# A helical minibinder against a Methylocella response regulator receiver protein

The surface covered by the binder comprised a helix and its neighboring loops on a response regulator receiver protein from Methylocella. It mixed exposed hydrophobic side chains with acidic ones.

Target sequence: MTRAGEPPSKRILIVEDEPFVALSLVDTLSELGFDIAACVADVRGALEVIRREHLDGALLDVRLGSERIDPVAEMLDQRACPFIFTTGLGQADIPPEYANRAILQKPFGTAALVSMLDSVFGR

The starting binder, with 90 residues in three helices: SKEKKEILEKYLKKVKKVFKEEAKVVPNKEEKEKAKEEFKTFERIMKKQIKKLEKKDSEPMFQILLSILKMAIKYIKKKIAELELELLLN

Structure prediction before any mutation:
């Protein structure tokens, strides 16, 4: 029996191609009670999930090998789905139209991640 | 599937340990050759386990952890290639 009055878990997509960053994100989101829709490592995989799934948010690695994250960010914006960028190279790699978005610099500690999740996804 | 999730988590811990050792400087040809062969053996074993795991469980968290393990195997393949190049240049 579903518990009446409790809001459903927020459903989050993780787009990340570094395995330990991905694992850290999965562990932290699970611990905080988020529902993880998928963890994907490339732009094509991310777009497929966005097309087929309802999402309440996403964590987007700015660089996925040689690919840029722009198409994923554009699709999430079209759906008014909030997202956080993660980056190892600083703000210079963020597409200019997203310069004012939430950014989490790698390497990040658990406290910084939790604070950002609360701020952007409303925890 | 709790048992399968625990097995997958064990493999992820082994991969994490391998990545920690990768951060060490590998100073000579003999040690580079040994590290290369250890990575190849680990890659071969993990690829077999991934194939078995893929066929047995569609549970969402299991698939997420399996995806992360696949990412880690690609990283190990990259380290093998880097070591092979370094060995050729010596």
């Amino acid at each position: 029996m579903t518990r009446a009055g409790e809001p459903p878990s927020k459903r989050i997509l993780i787009v990340e191609d570094e395995p330990f960053v991905a694992l850290s994100l999965v562990d932290t989101l699970s611990e905080l009670g988020f529902d993880i829709a998928a963890c994907v490592a490339d732009v094509r995989g991310a777009l497929e999930v966005i097309r087929r799934e309802h999402l309440d948010g996403a964590l987007l690695d700015v660089r996925l090998g040689s690919e840029r994250i722009d198409p994923v960010a554009e699709m999430l914006d079209q759906r008014a789905c909030p997202f956080i960028f993660t980056t190892g190279l600083g703000q210079a790699d963020i597409p200019p139209e997203y310069a004012n978005r939430a950014i989490l610099q790698k390497p990040f500690g658990t406290a910084a991640l939790v604070s950002m999740l609360d701020s952007v996804f409303g925890r | 599937s709790k048992e399968k999730k625990e097995i997958l988590e064990k493999y992820l811990k082994k991969v994490k340990k391998v990545f920690k050792e990768e951060a060490k400087v590998v100073p000579n040809k003999e040690e580079k050759e040994k590290a290369k062969e250890e990575f190849k053996t680990f890659e071969r074993i993990m690829k077999k386990q991934i194939k078995k795991l893929e066929k047995k469980d569609s549970e969402p968290m299991f698939q997420i952890l399996l995806s992360i393990l696949k990412m880690a195997i690609k990283y190990i393949k990259k380290k093998i290639a880097e070591l092979e190049l370094e060995l050729l240049l010596n």

All structures were computed, and so was each judgment of stronger, weaker or unchanged binding; nothing was measured. Each trial edited the best binder so far, called the parent, and was compared with it.

## The patch around the target's Pro19 and Leu23

In trial 1, the binder bearing aspartate in place of Leu12, serine in place of Ile68 and valine in place of Ala72 was predicted to stick far worse than the parent. Leu12, on helix 1, had touched the target's Leu23. On helix 3, Ile68 had covered the target's Pro19, Ala22, Leu23 and Val26, and Ala72 had met the same proline. The variant could not be placed reliably. Polar groups probably suited this greasy patch poorly, though no edit was isolated.

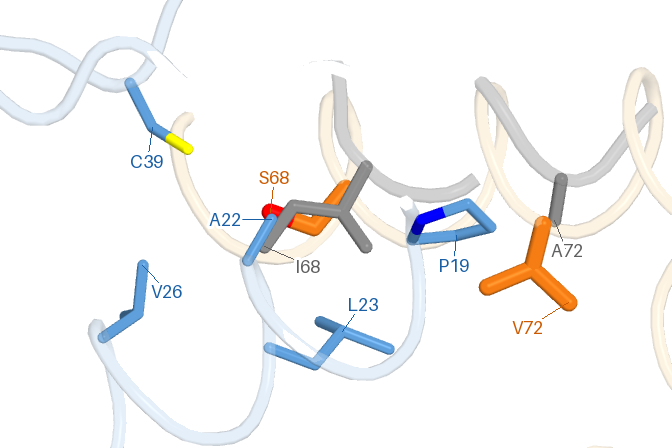
Serine in place of Ile68 and valine in place of Ala72 (old side chains gray, new orange), with the target's Pro19, Leu23 and Val26 in blue. Each close-up shows one of several predicted models, with close polar atoms joined by dashes; some don't hold up in repeat predictions, and the text doesn't count them.

With tyrosine in place of Phe19 on helix 1, predicted binding in trial 2 came out about equal to the parent's. Phenylalanine had rested on the target's Pro19 and Phe20, whereas tyrosine made no lasting contact, suggesting that those contacts contributed little.

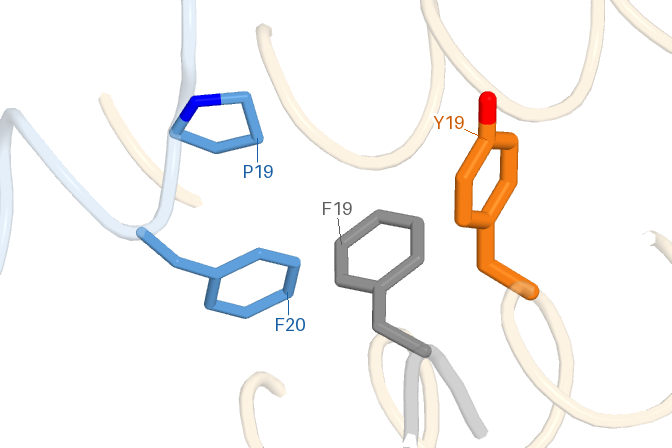
Tyrosine in place of Phe19, with the target's Pro19 and Phe20.

Trial 3 put isoleucine in place of Phe19, which tended to leave modelled binding alone. The smaller side chain kept the target's Phe20 but lost Pro19, so an aromatic ring seemed unnecessary.

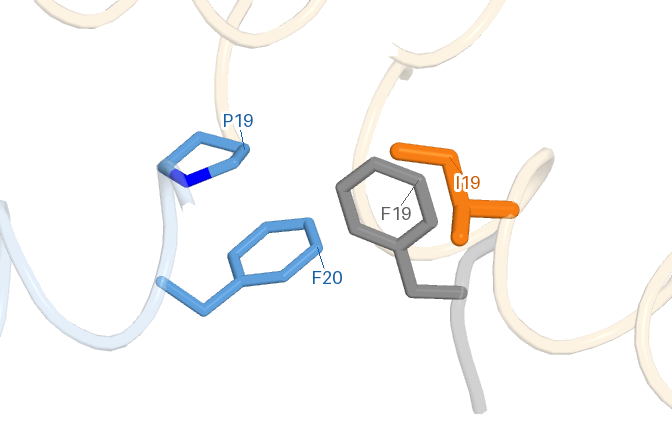
Isoleucine in place of Phe19, with the target's Pro19 and Phe20.

The trial 4 variant, with tyrosine in place of Leu12, glycine in place of Phe19 and leucine in place of Ile64, showed poorer predicted binding. Tyrosine still touched the target's Leu23, and leucine, on helix 3, kept the target's Val26, Ile36 and Ala38 while adding Cys39. Glycine lost the ring's contacts and may have destabilized helix 1, but the edits' effects could not be separated.

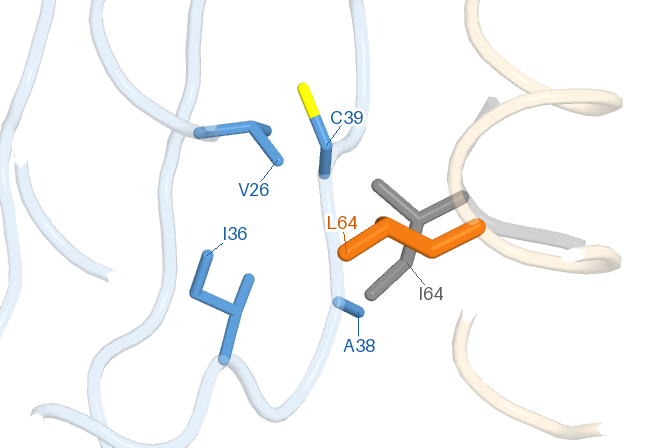
Leucine in place of Ile64, with the target's Val26, Ile36, Ala38 and Cys39.

In trial 5, leucine in place of Phe19 with lysine in place of Leu65 was computed as likely neutral for binding. Leucine retained the target's Pro19. Position 65, on helix 3, traded a glancing touch on the target's Leu23 for a salt bridge to its Asp27, while the binder's Ser67 lost a hydrogen bond to the target's Cys39 backbone. The starting design remained the parent.

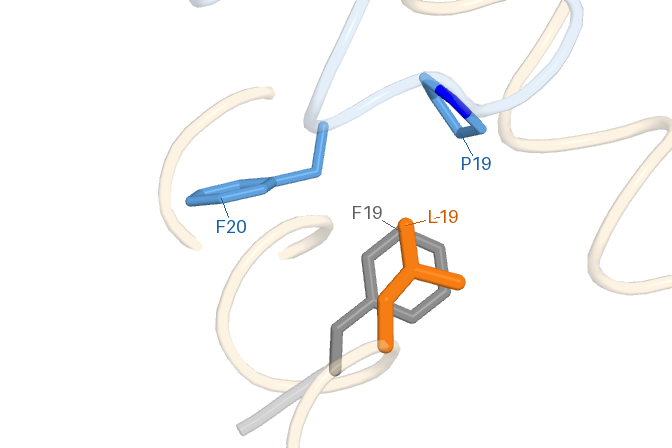
Leucine in place of Phe19, with the target's Pro19 and Phe20.

## Helix 3 beside the target's loops

In trial 6, the binder bearing aspartate in place of Ile68 and lysine in place of Met71 was predicted to stick far worse. Met71 had lain against the target's Asp17, Pro19 and Ala41, next to the patch under Ile68. No dependable complex emerged, plausibly because burying charges means stripping away their water.

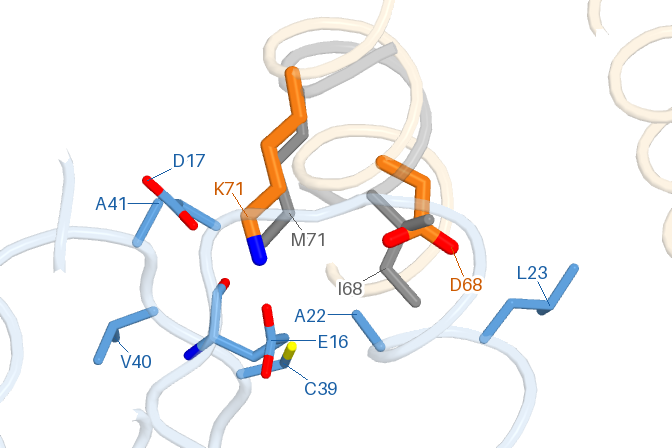
Lysine in place of Met71 and aspartate in place of Ile68, laid onto the parent's pose, with the target's Asp17, Leu23 and Ala41.

With isoleucine in place of Met71 and tryptophan in place of Tyr75, predicted binding in trial 7 came out stronger. Isoleucine kept methionine's partners and added the target's Cys39. Tryptophan reached the target's Pro19, whereas tyrosine had held no stable contact. Broader nonpolar coverage may have outweighed the loss of the binder's Ser67 hydrogen bond. Both edits were carried forward.

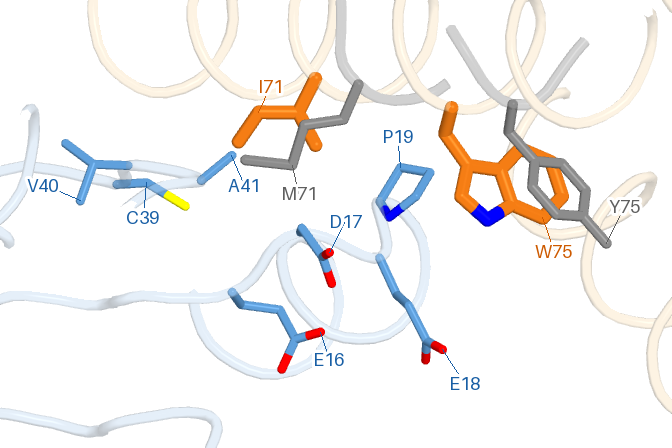
Isoleucine in place of Met71 and tryptophan in place of Tyr75, with the target's Asp17, Pro19 and Cys39.

Trial 8 put valine in place of Lys20 and asparagine in place of Ile71, which tended to worsen modelled binding. Position 20, on helix 1, stayed out of contact. Asparagine hydrogen-bonded to the target's Asp17 backbone and kept Ala41 but gave up Pro19 and Cys39, apparently a poor exchange for hydrophobic contact.

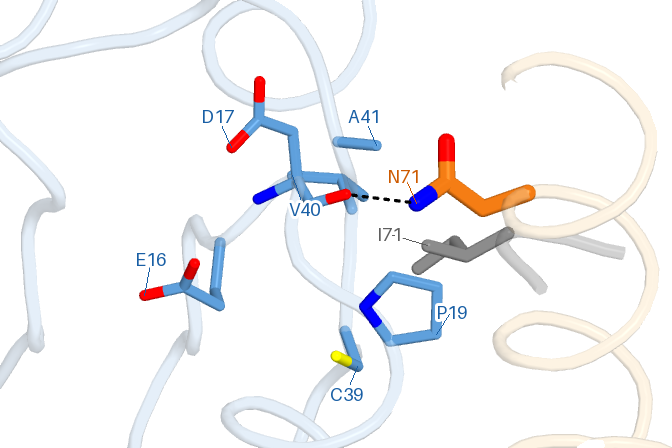
Asparagine in place of Ile71, with the target's Asp17, Pro19, Cys39 and Ala41.

## The margins of the interface

The trial 9 variant, with glutamine in place of Phe19, showed essentially unchanged predicted binding. Glutamine preserved the contact with the target's Phe20 and added a hydrogen bond to its backbone, so this position seemed to tolerate polarity too.

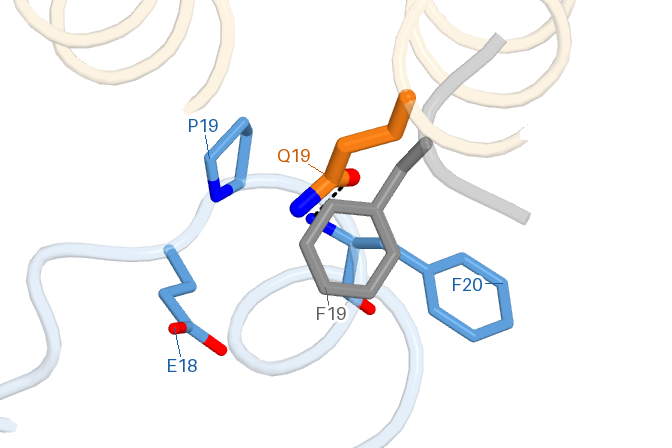
Glutamine in place of Phe19, with the target's Glu18, Pro19 and Phe20.

In trial 10, arginine in place of Ala23, alanine in place of Val26 and arginine in place of Lys78 were together predicted to be highly beneficial for binding. These sites, on helix 1, a loop and helix 3, had no persistent target contact before or after, yet the pose shifted. Helix 1 lost contacts with the target's Pro19, Phe20 and Leu23, and Phe42 on the binder's helix 2 took them over. That may explain the gain, though the contacts did not reveal what caused the shift. This variant became the parent.

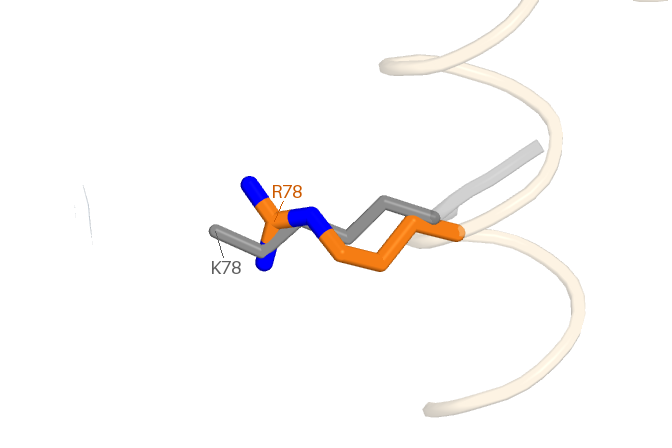
Arginine in place of Lys78, with no target residue near enough to draw.

In trial 11, the binder bearing leucine in place of Glu22 and valine in place of Ile80 was predicted to stick about as well as the parent. Neither site, on helices 1 and 3 respectively, engaged the target before or after, and neither edit was kept.

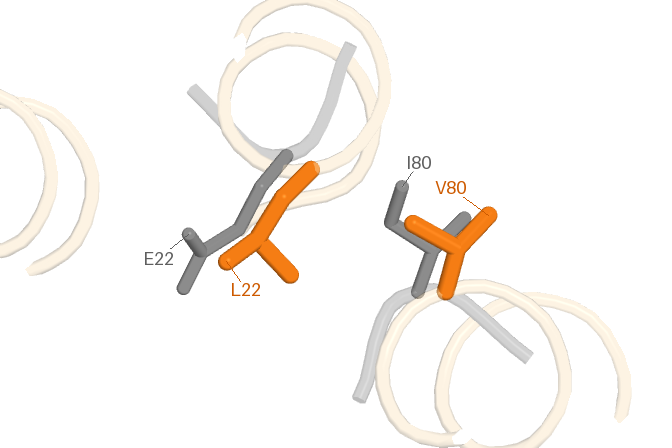
Leucine in place of Glu22 and valine in place of Ile80, with no target residue nearby.

## The central patch and its surroundings

With isoleucine in place of both Glu38 and Phe39, and tryptophan in place of Ile68, predicted binding in trial 12 came out far weaker. On helix 2, position 38 went from grazing the target's Phe20 to resting on it, while position 39 lost its faint touch there. Tryptophan gained the target's Pro19, Ala41 and a hydrogen bond to the Cys39 backbone, but left Leu23. Its bulk may have crowded the binder's Phe42 and Ile71, which both lost contacts, though the other edits could share the blame.

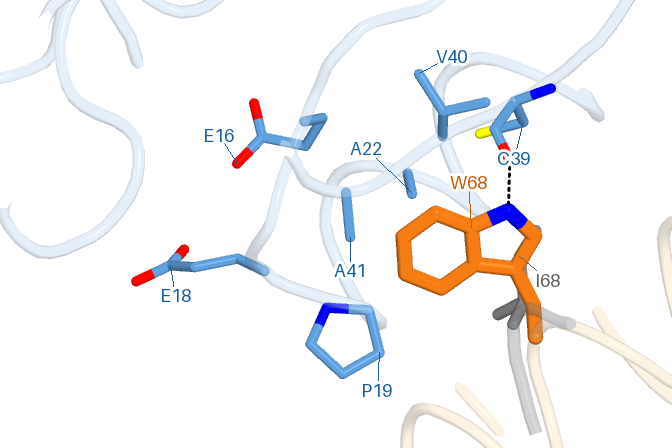
Tryptophan in place of Ile68, with the target's Pro19, Ala22, Cys39 and Ala41.

Trial 13 put tyrosine in place of Lys48 and lysine in place of Trp75, which tended to leave modelled binding alone. On helix 2, salt bridges to the target's Asp27 and Glu31 gave way to contact and a hydrogen bond with Glu31. At position 75, ring contacts with the target's Glu18, Pro19 and Phe20 gave way to salt bridges with Asp17 and Glu18. Gains and losses may have cancelled.

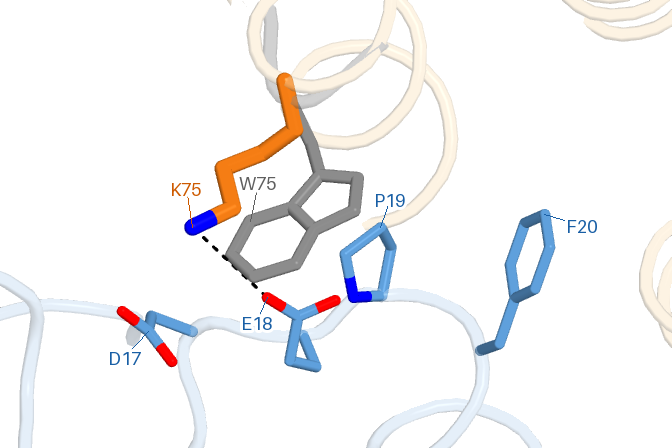
Lysine in place of Trp75, with the target's Asp17, Glu18, Pro19 and Phe20.

The trial 14 variant, with leucine in place of Glu22 alone, showed far poorer predicted binding. The site remained out of contact, but the binder's Phe42 left the target's Pro19, Phe20 and Leu23 as helix 1 returned. The contacts did not explain why this edit had been tolerated alongside valine in place of Ile80.

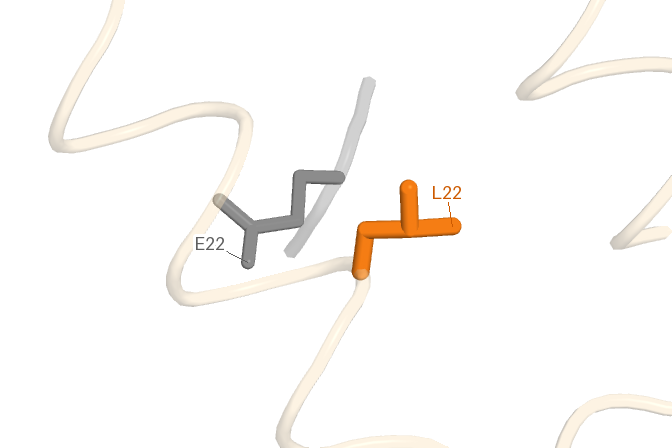
Leucine in place of Glu22, with no target residue near enough to draw.

In trial 15, valine in place of Ile68 was computed as likely beneficial for binding. One carbon smaller but still hydrophobic, valine kept the target's Leu23 and Cys39 and released Ala22. The binder's Ile71 gained the target's Asp17 and Cys39, suggesting that trimming let helix 3 settle better. The edit was carried forward.

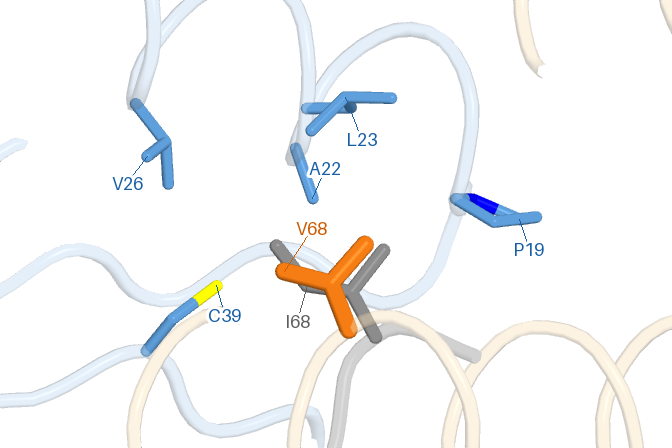
Valine in place of Ile68, with the target's Ala22, Leu23 and Cys39.

In trial 16, the binder bearing asparagine in place of Ala35, isoleucine in place of Met46 and glutamine in place of Ser67 was predicted to stick far worse. Serine had only brushed the target's Cys39; glutamine lay against it and Ala38 and hydrogen-bonded to the Cys39 backbone. On helix 2, position 35 stayed out of contact, position 46 lost the target's Leu23, and Phe42 lost the target's Pro19 and Leu23. Those hydrophobic losses probably dominated.

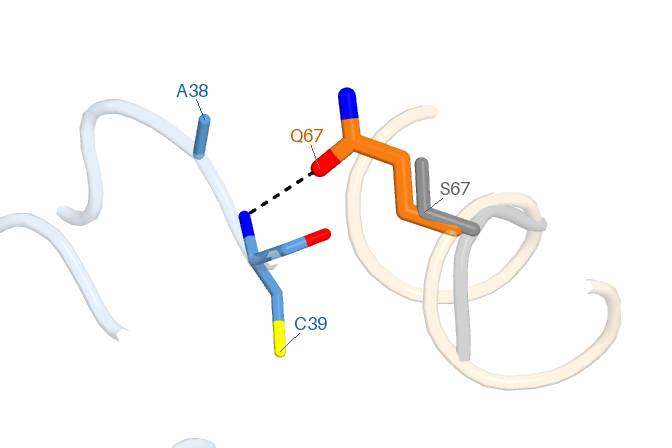
Glutamine in place of Ser67, with the target's Ala38 and Cys39.

## The scaffold around the interface

With arginine in place of Lys5, leucine in place of Glu22 and lysine in place of Thr41, predicted binding in trial 17 came out far weaker. None of these sites on helices 1 and 2 held the target before or after. However, the binder's Glu38 lost the target's Phe20, and Phe42 lost the target's Pro19 and Leu23, suggesting an indirect effect.

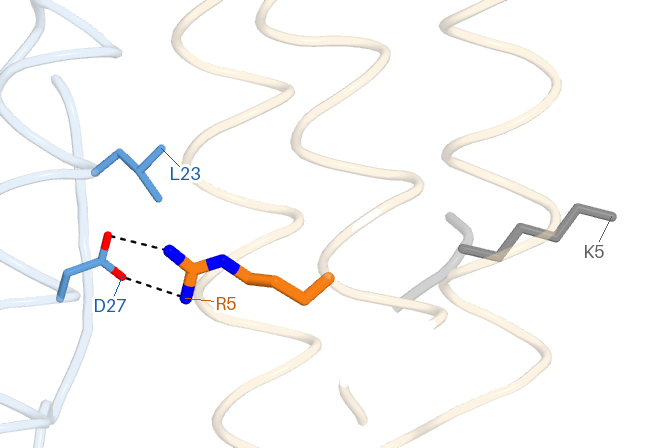
Arginine in place of Lys5, with the parent laid onto the new pose beside the target's Leu23 and Asp27.

Trial 18 put isoleucine in place of Leu53 and tyrosine in place of Lys56, which tended to worsen modelled binding greatly. Both sites, on helix 2 and the following loop, stayed out of contact. The binder's Glu38 and Phe42 lost the same partners while helix 1 regained the target's Phe20 and Leu23, perhaps because the bundle sat differently.

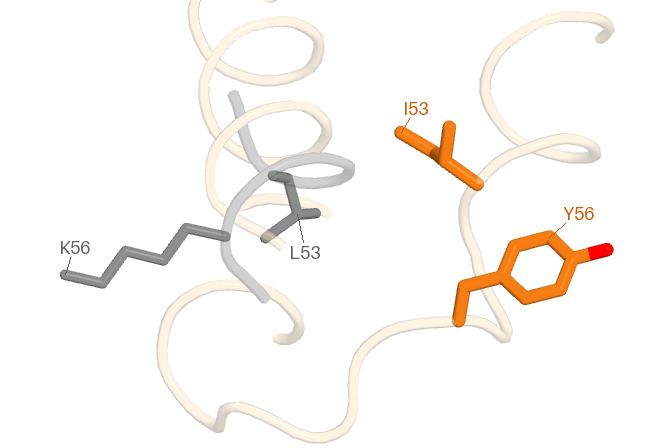
Tyrosine in place of Lys56 and isoleucine in place of Leu53, with the parent laid onto the new pose and no target residue nearby.

The trial 19 variant, with leucine in place of Glu22 on the Val68 parent, showed far poorer predicted binding. Position 22 still lacked a steady partner, but the pose shifted. The binder's Lys74 gained a salt bridge to the target's Asp42, which apparently could not offset the same Glu38 and Phe42 losses.

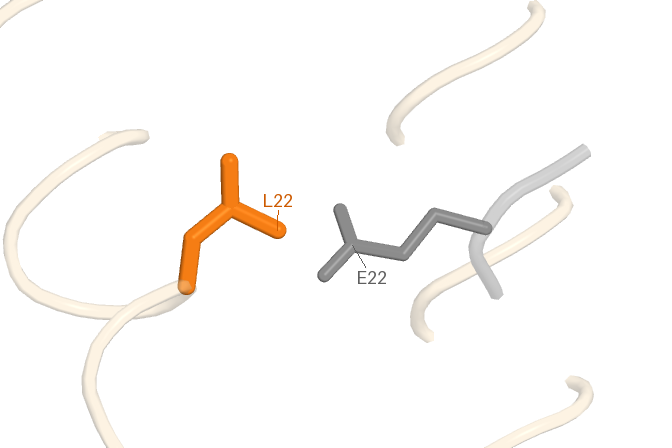
Leucine in place of Glu22, with the parent laid onto the new pose and no target residue nearby.

## The interface as a whole

The best design came from trial 15 and included the edits of trials 7 and 10. It was predicted to bind far better than the start, with a confidently modelled interface.

Its sequence: SKEKKEILEKYLKKVKKVFKEERKVAPNKEEKEKAKEEFKTFERIMKKQIKKLEKKDSEPMFQILLSVLKIAIKWIKRKIAELELELLLN

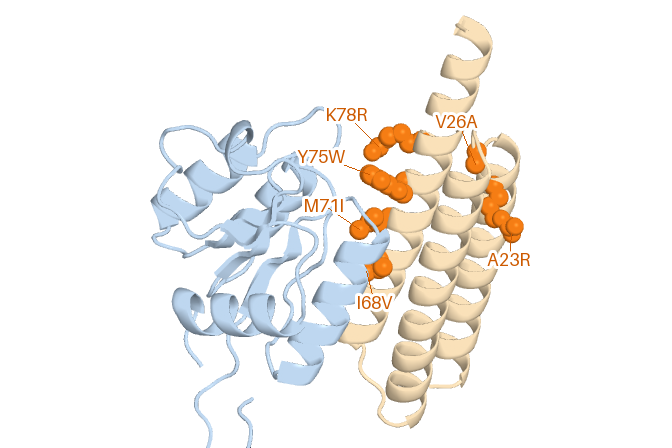
The final complex, with the target pale blue, the binder pale orange and side chains that differ from the start as orange spheres.

The predictions favored hydrophobic cover over the target's Pro19, Phe20 and Leu23, provided by the binder's aromatic Phe42 with Ile45, Met46 and Ala72. On helix 3, they favored a compact valine at 68 and a nonpolar side chain at 71 against the target's loops, with Ile64 covering the target's Val26 and Ile36. Position 75 appeared to accept either tryptophan or lysine, and the binder's Lys48, Gln49 and Lys52 supplied charged or polar partners for the target's Asp27 and Glu31.

They disfavored variants with polar or bulky residues at binder position 68, polar residues at 71 and, usually, leucine in place of Glu22. They also disfavored edits, even distant ones, that drew the binder's Phe42 off the hydrophobic patch, despite any hydrogen bond or salt bridge gained elsewhere.